# Remodelling a three-helix minibinder against a thermoproteotal DNA-binding protein

Target, a DNA-binding protein from Thermoproteota: MPEYEFLRKNADSFYRNAKQLLEQGEYNLAAFNLEQAMQLMLKYLLASRLGEFPRTHSLRRLFREIKDLCPRLWEFYEDNASVVGNVESAYIASRYYPVDFQEVEVREMLSAYEEFLEVLRGCLGNP

Starting minibinder, 63 residues: SLSLEEKIEIERYLEELRRLARKGDVKAFFKVLKELKKRFPKGSKETVHEIAEARDALMEALQ

Modelled complex:
Amino acid sequence: MPEYEFLRKNADSFYRNAKQLLEQGEYNLAAFNLEQAMQLMLKYLLASRLGEFPRTHSLRRLFREIKDLCPRLWEFYEDNASVVGNVESAYIASRYYPVDFQEVEVREMLSAYEEFLEVLRGCLGNP
Amino acid sequence: SLSLEEKIEIERYLEELRRLARKGDVKAFFKVLKELKKRFPKGSKETVHEIAEARDALMEALQ
């Protein structure tokens, strides 16, 4: 088993949790789980390609580190920067100050995460 | 496109976001960000990179 596979497995667990929480109407918790899923998948890609990952919690900085490794994933970030910013806000909100996310916002985050996964899988299968 | 007056007002919001980020003031930061998006939805999309930089600064201040 690759030494970084736990990042991917944990990210998948957060993604499944987010879907369940969304259907339960727990929008803030769903958004937080989507942020965790995206962060861990980005770190998984970096670890798989470079043998390490930055210690940052910033999704924007993680996407920027990936730019030369996977230009398609940087393109995804640029096309979705506003919704990814909302995902980043969910991390801050979970720790420091409750920001109420609406269902439509979380559904947008979920849709963006699923597109992110498709792009990321392309990078993993086509180094 | 945005008028000069709109660009000036948007820049004032961005400066305030940066200031609040350096202070680690999460509540005020999100209040100002929400107001910026409400008043200038097009301008906030055009400055998404500057907003993201301010959010990064907020996260750094909170560590």

Everything here, structures and binding outcomes alike, comes from computation; nothing has been measured. Each mutant is compared with the template, the best design so far, and replaces it only if predicted to bind better.

The site on the target is mostly helical and chemically mixed. Arg60 and Arg61 form a basic patch, Glu78, Asp79 and Glu88 supply acid, and Ile92, Tyr96, Tyr97 and Val99 offer a greasy, aromatic surface. Small residues such as Ala81, Ser82 and Gly85 lie between.

The binder meets it with helices 2 and 3. From helix 2, Val26, Lys27 and Phe30 cover the target's Ile92, Tyr96, Tyr97 and Val99 region. From helix 3, Arg55 reaches the target's Gly85, Glu88, Ser89 and Ile92, while Asp56 and Glu60 pair with its arginines.

## Ala52Lys + Met59Arg + Glu60Asp

The model suggests that Ala52Lys + Met59Arg + Glu60Asp leaves affinity for the target much lower than before. In the template, the binder's Ala52 only grazes target Arg60 and Tyr77, Met59 rests on Ser58 and Ile92, and Glu60 forms a salt bridge with Arg61. The mutant has no reliably predicted pose, so its new contacts can't be read. Charge in place of Met59's nonpolar side chain may contribute, but the three swaps are not separated. The template stays.

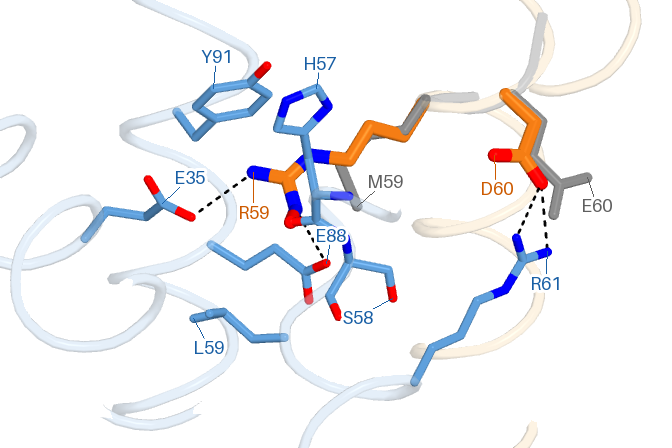
Close-up of Met59Arg and Glu60Asp, with the old side chains gray, the new ones orange and target residues, including Ser58, Arg61 and Ile92, blue. Dashes in these pictures mark polar contacts in a single prediction; the text goes by what most predictions agree on, which may be fewer bonds.

## Leu20Ala

In silico, the Leu20Ala variant's affinity improves over the running best. Position 20 is on helix 1 and has no steady contact with the target before or after the swap. The one recorded gain is elsewhere: the binder's Ala52 now rests against target Arg60. That is a small change, and the contacts don't really explain the result. Ala20 is carried forward.

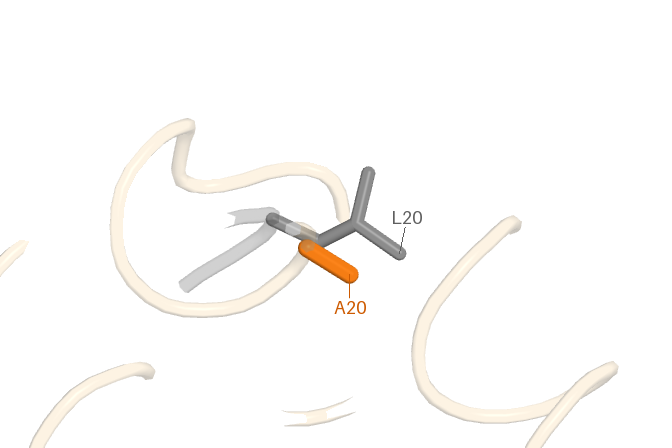
Close-up of Leu20Ala, where no target residue is close enough to be drawn.

## Lys27Leu

Here is the call for Lys27Leu: binding is predicted to be down. Position 27, on helix 2, lies against target Tyr97, and leucine keeps that contact. What disappears is the positive charge, which may be what suits this spot beside an electron-rich aromatic ring. The template keeps Lys27.

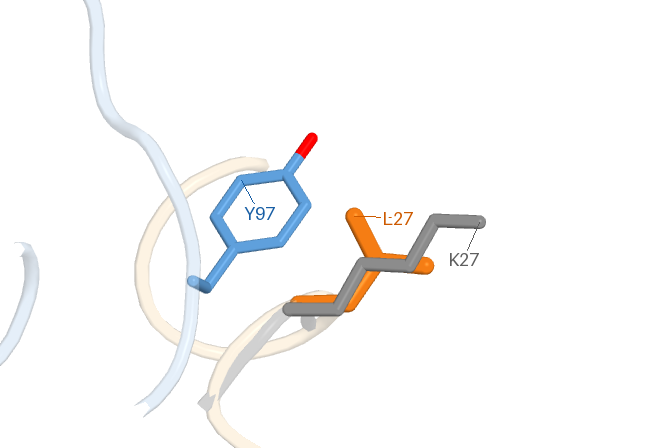
Close-up of Lys27Leu beside target Tyr97.

## Lys27Tyr + Glu53Asp

The Lys27Tyr + Glu53Asp substitution reduces predicted affinity for the target. Tyr27 still touches target Tyr97, and Asp53, on helix 3, keeps the salt bridge that Glu53 makes with Arg60. Nearby, though, the binder's Asp56 loses its hydrogen bond to target Ser58, and Glu60 loses its salt bridge with Arg61. Weaker polar pairing may be part of the cost, but the pair of swaps can't be untangled. Neither is kept.

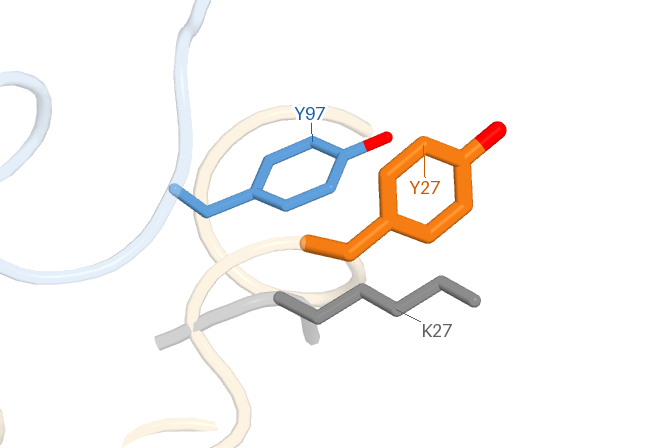
Close-up of Lys27Tyr beside target Tyr97.

## Arg55Gln

In terms of binding, Arg55Gln is predicted to be a large step backward from the running best. Arg55 is a busy helix 3 residue: its side chain hydrogen-bonds to the backbone of target Gly85 and to Ser89, and lies against Gly85, Glu88 and Ile92. With glutamine, the model finds no dependable pose. Glutamine is shorter and uncharged, so it probably can't replace a cationic side chain next to Glu88. Arg55 stays.

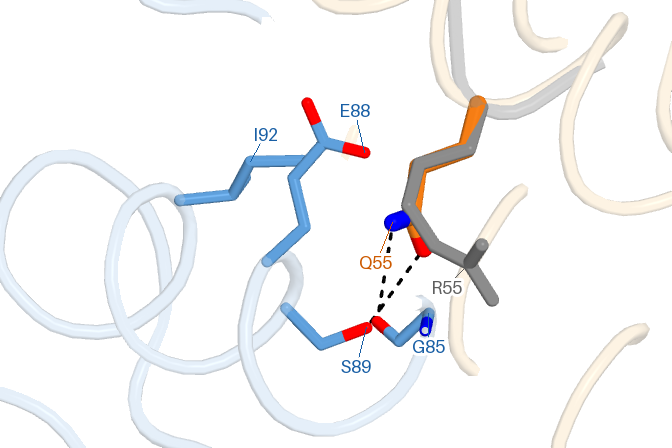
Close-up of Arg55Gln, with target residues Gly85, Glu88, Ser89 and Ile92.

## Lys27Glu

The model suggests that Lys27Glu leaves affinity for the target much lower than before. As with leucine, the contact with target Tyr97 survives, so contact alone is not what matters. Here the charge is reversed, not just removed, and a negative group facing an aromatic ring is a plausible reason for the larger predicted loss. The template is unchanged.

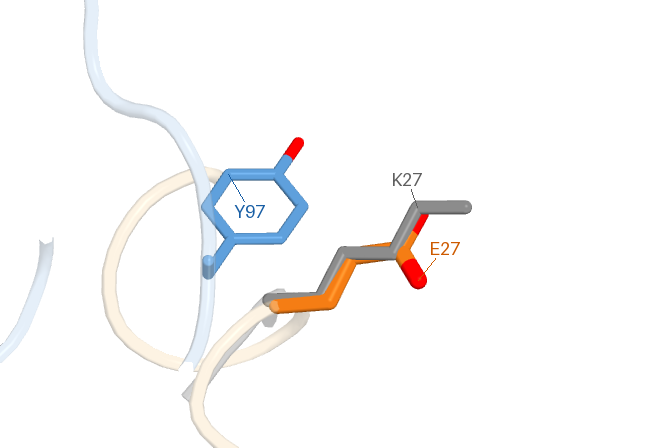
Close-up of Lys27Glu beside target Tyr97.

## Ala28Gly + Val48Ala + Glu60Asp

In silico, the Ala28Gly + Val48Ala + Glu60Asp variant's affinity is on par with the running best. Position 28 has no steady target contact with either residue. On helix 3, Val48 covers target Ala81 and Ser82, while Ala48 keeps only Ala81; Asp60 preserves the salt bridge with Arg61. The binder's His49 gains contact with target Tyr77, and Asp56 with Arg61. These small losses and gains may simply offset one another. The swaps are not carried forward.

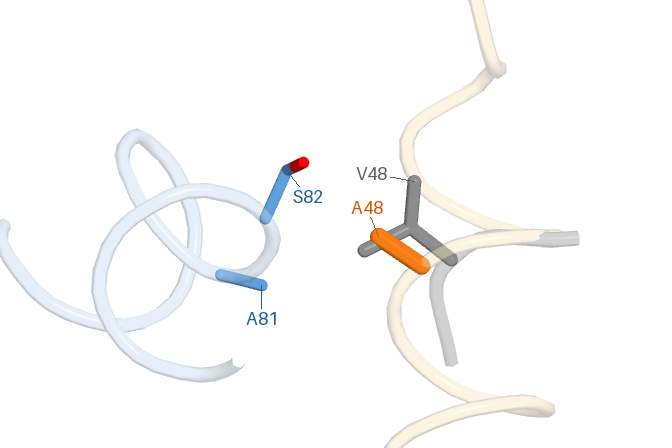
Close-up of Val48Ala, with target residues Ala81 and Ser82.

## Val48Ala + His49Leu + Ala54Ile

Here is the call for Val48Ala + His49Leu + Ala54Ile: binding is predicted to be up. Ala48 holds on to both target Ala81 and Ser82. His49 had only marginal contact with Arg60 and Glu78, whereas Leu49 settles against Tyr77 and Ala81. Position 54 has no steady target contact either way. A nonpolar side chain at 49 plausibly suits that Tyr77 and Ala81 surface, though the trio can't be credited individually. All three swaps join the template.

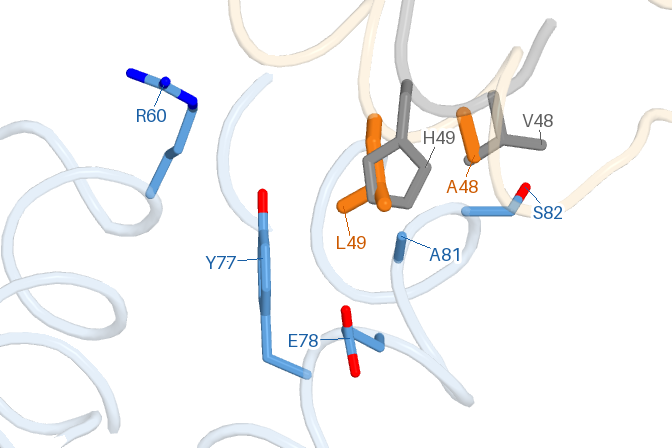
Close-up of Val48Ala and His49Leu, with target residues Arg60, Tyr77, Glu78, Ala81 and Ser82.

## Val26Ala + Arg55Met + Met59Ser

The Val26Ala + Arg55Met + Met59Ser substitution sharply reduces predicted affinity for the target, and no trustworthy pose emerges. In the template, Val26 covers target Tyr96 and Tyr97, Arg55 reaches Gly85, Glu88, Ser89 and Ile92, and Met59 touches His57, Tyr91 and Ile92. The mutant trims two nonpolar side chains and removes a positive charge near Glu88. Any of these could hurt, and the model doesn't say which dominates. The template stands.

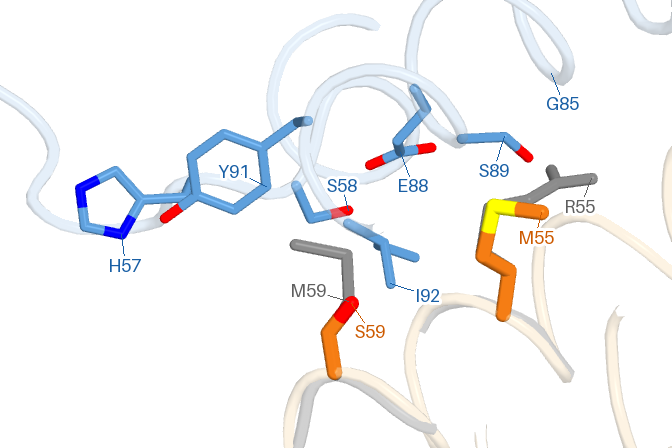
Close-up of Arg55Met and Met59Ser, the variant laid onto the earlier design's pose, with target residues including Gly85, Glu88, Ser89 and Ile92.

## Ala52Gly + Glu60Asp

In terms of binding, Ala52Gly + Glu60Asp is predicted to be an improvement over the running best. Ala52 rests on target Arg60; Gly52 makes only slight contact with Arg60 and Tyr77. Asp60 keeps the salt bridge with Arg61. Elsewhere the binder's Leu49 adds contact with Glu78, and Asp56 with Arg61. Glycine usually loosens a helix, so the gain is not an obvious one, and the contacts don't settle which swap matters. Both are carried forward.

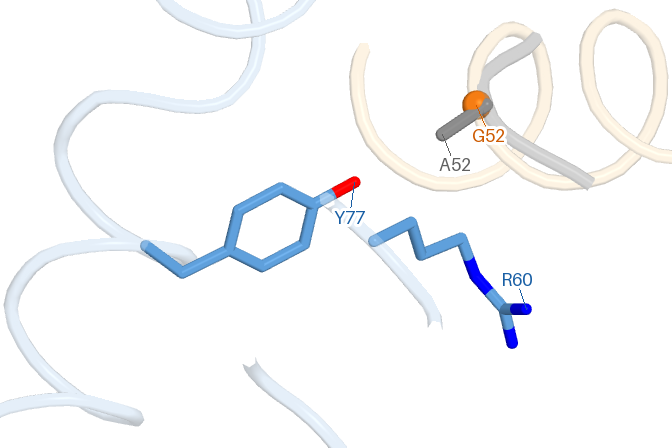
Close-up of Ala52Gly, with target residues Arg60 and Tyr77.

## Lys23Ala + Glu35Arg + Leu36Tyr

The model suggests that Lys23Ala + Glu35Arg + Leu36Tyr leaves affinity for the target about where it was. Position 23 is on helix 1, and 35 and 36 are on helix 2. None has a steady target contact before or after, which fits the flat prediction even though the chemistry changes a good deal. The template is not updated.

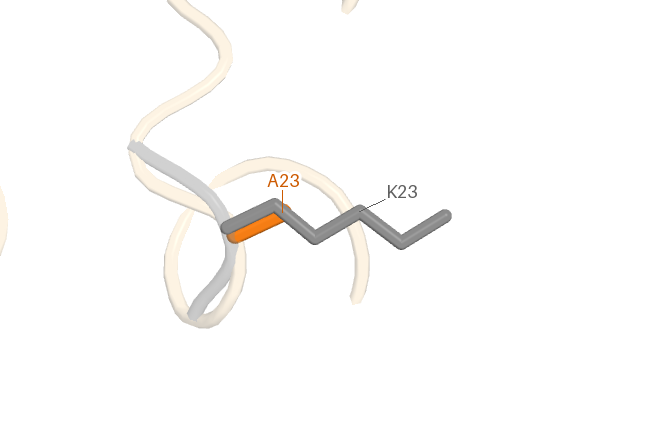
Close-up of Lys23Ala, where no target residue is close enough to be drawn.

## Val26Phe + Lys27Arg + Glu53Gln

In silico, the Val26Phe + Lys27Arg + Glu53Gln variant's affinity declines relative to the running best. Phe26 keeps target Tyr96 and Tyr97 but loses Ile92. Arg27 still lies on Tyr97. Gln53 stays against Arg60 but, being neutral, loses Glu53's salt bridge. That lost charge pairing is a reasonable suspect, not a proven one, since all three swaps arrive together. The template keeps its original residues.

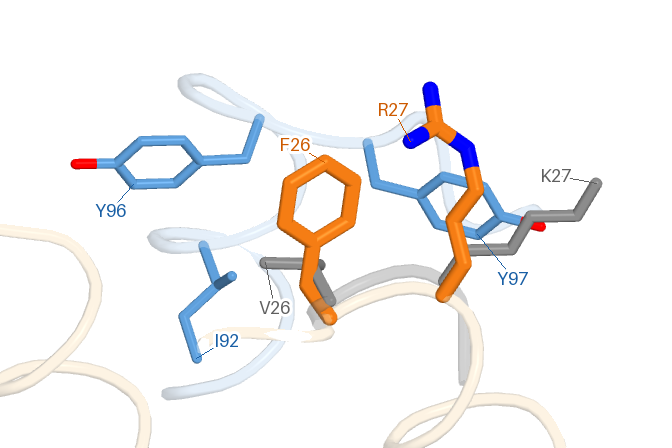
Close-up of Val26Phe and Lys27Arg, with target residues Ile92, Tyr96 and Tyr97.

## Phe30Leu + Asp60Gly

Here is the call for Phe30Leu + Asp60Gly: binding is predicted to be down. Phe30, on helix 2, covers target Ser89, Ile92 and Val99; Leu30 moves to Ala93, Tyr97 and Val99. Gly60 has no side chain to pair with Arg61, so that salt bridge is gone. Contacts also thin out from the binder's Val26 to Tyr97, Glu53 to Arg60 and Asp56 to Arg61. Losing an acid beside the basic patch probably hurts, but the share due to Phe30Leu is unknown. Neither swap is kept.

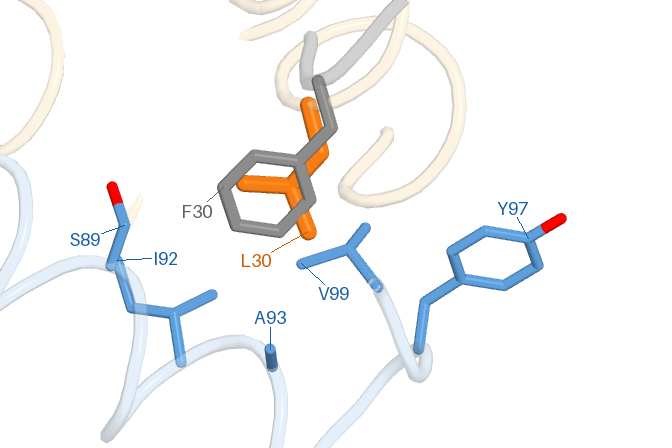
Close-up of Phe30Leu, with target residues Ser89, Ile92, Ala93, Tyr97 and Val99.

## Leu2Pro + Lys31Glu + Leu36Tyr

The Leu2Pro + Lys31Glu + Leu36Tyr substitution is predicted to be roughly neutral with respect to affinity for the target. Residue 2 sits in the loop before helix 1, and 31 and 36 are on helix 2. None touches the target steadily in the template, and the only newcomer is a glancing contact between Glu31 and target Tyr97. With so little altered at the interface, a flat result is unsurprising. The template remains.

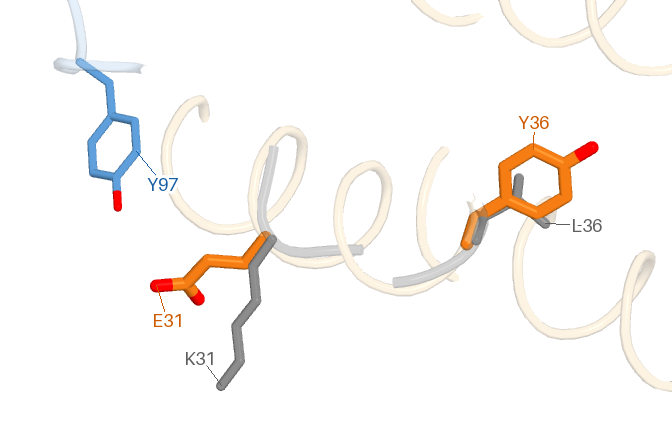
Close-up of Lys31Glu and Leu36Tyr, with target residue Tyr97.

## Glu5Ala

In terms of binding, Glu5Ala is predicted to be neither a gain nor a loss of note relative to the running best. Position 5 is on helix 1, without steady target contact as either residue. The binder's Glu53 no longer lies against target Arg60, but the prediction barely responds. Removing a charge this far from the interface seems to matter little. Ala5 is not adopted.

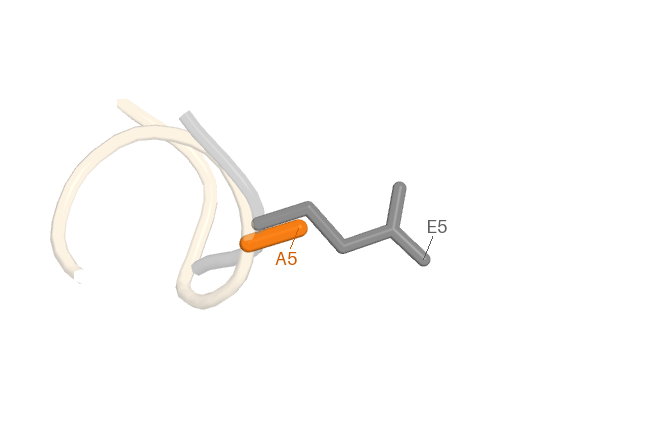
Close-up of Glu5Ala, where no target residue is close enough to be drawn.

## Lys27Trp

The model suggests that Lys27Trp leaves affinity for the target lower than before. Tryptophan offers a large aromatic surface and still meets target Tyr97, yet this doesn't make up for losing lysine. Again the missing positive charge is the simplest inference. Lys27 stays in the template.

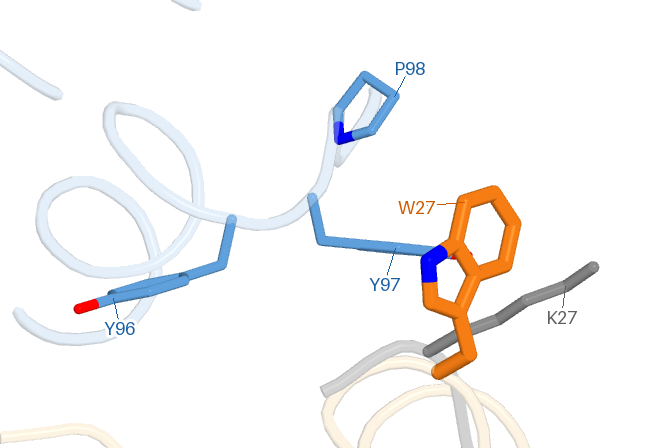
Close-up of Lys27Trp, with target residues Tyr96, Tyr97 and Pro98.

## Lys27Glu + Leu49Arg + Leu62Gln

In silico, the Lys27Glu + Leu49Arg + Leu62Gln variant's affinity declines heavily relative to the running best. Glu27 remains on target Tyr97 and Gln62 on Tyr96. Leu49, however, gives up Tyr77, Glu78 and Ala81 for a marginal Arg49 contact with Arg60 and Ala81, which brings like charges together. The binder's Phe30 gains Tyr97, while Met59 loses Ser58 and Glu88. Lys27Glu alone was already predicted to be very harmful, so the other two swaps can't be judged separately. The template is untouched.

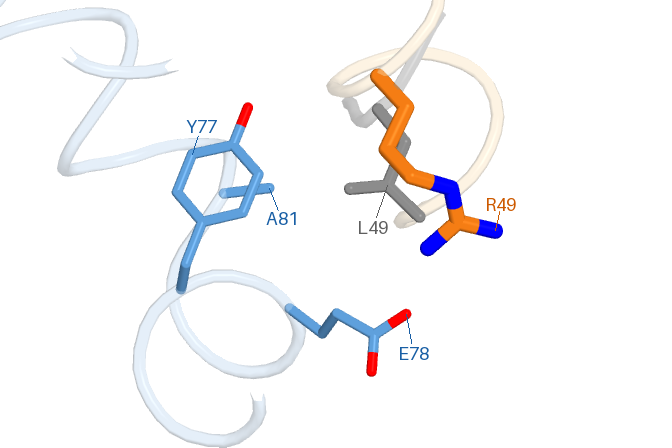
Close-up of Leu49Arg, with target residues Tyr77, Glu78 and Ala81.

## The final design

The best design is the template formed at Ala52Gly + Glu60Asp. It differs from the start by Leu20Ala, Val48Ala, His49Leu, Ala52Gly, Ala54Ile and Glu60Asp, and is predicted to bind far better, with a confident interface.

Final design: SLSLEEKIEIERYLEELRRAARKGDVKAFFKVLKELKKRFPKGSKETALEIGEIRDALMDALQ

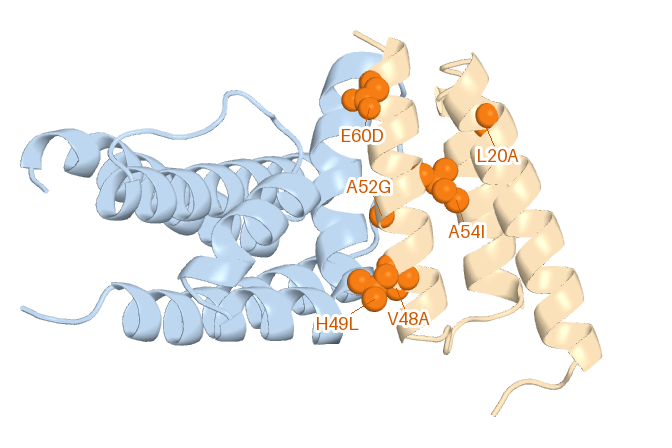
The whole final complex, target pale blue and binder pale orange, with the side chains that differ from the start shown as orange spheres.

## What this target wants from a binder

The predictions favor a positive charge at two places. Lys27 should stay beside target Tyr97: leucine, tryptophan and glutamate are each predicted to be worse alone, glutamate by the most, and tyrosine and arginine fare no better in combinations. Arg55 should stay near Glu88 and Ser89; glutamine alone is predicted to be very damaging.

Facing target Arg60 and Arg61, the predictions favor acids at 53, 56 and 60. Aspartate is tolerated at 60, while neutral replacements at 53 and 60 appear only in weaker combinations. Asp56 was never changed, so its value is inferred from its contacts.

Nonpolar side chains look right at 26, 30, 59 and 62, around target Ile92, Tyr96 and Val99, though every test there came with other swaps. Leucine at 49 fits against Tyr77 and Ala81, and small residues at 48 and 52 are compatible with the best design. Avoid acid at 27, and be wary of added positive charge at 49 or 52, close to Arg60.

Away from the interface, most swaps are predicted to do little. Leu20Ala is the exception, a reminder that a helpful change need not touch the target, and that contacts alone don't always say why.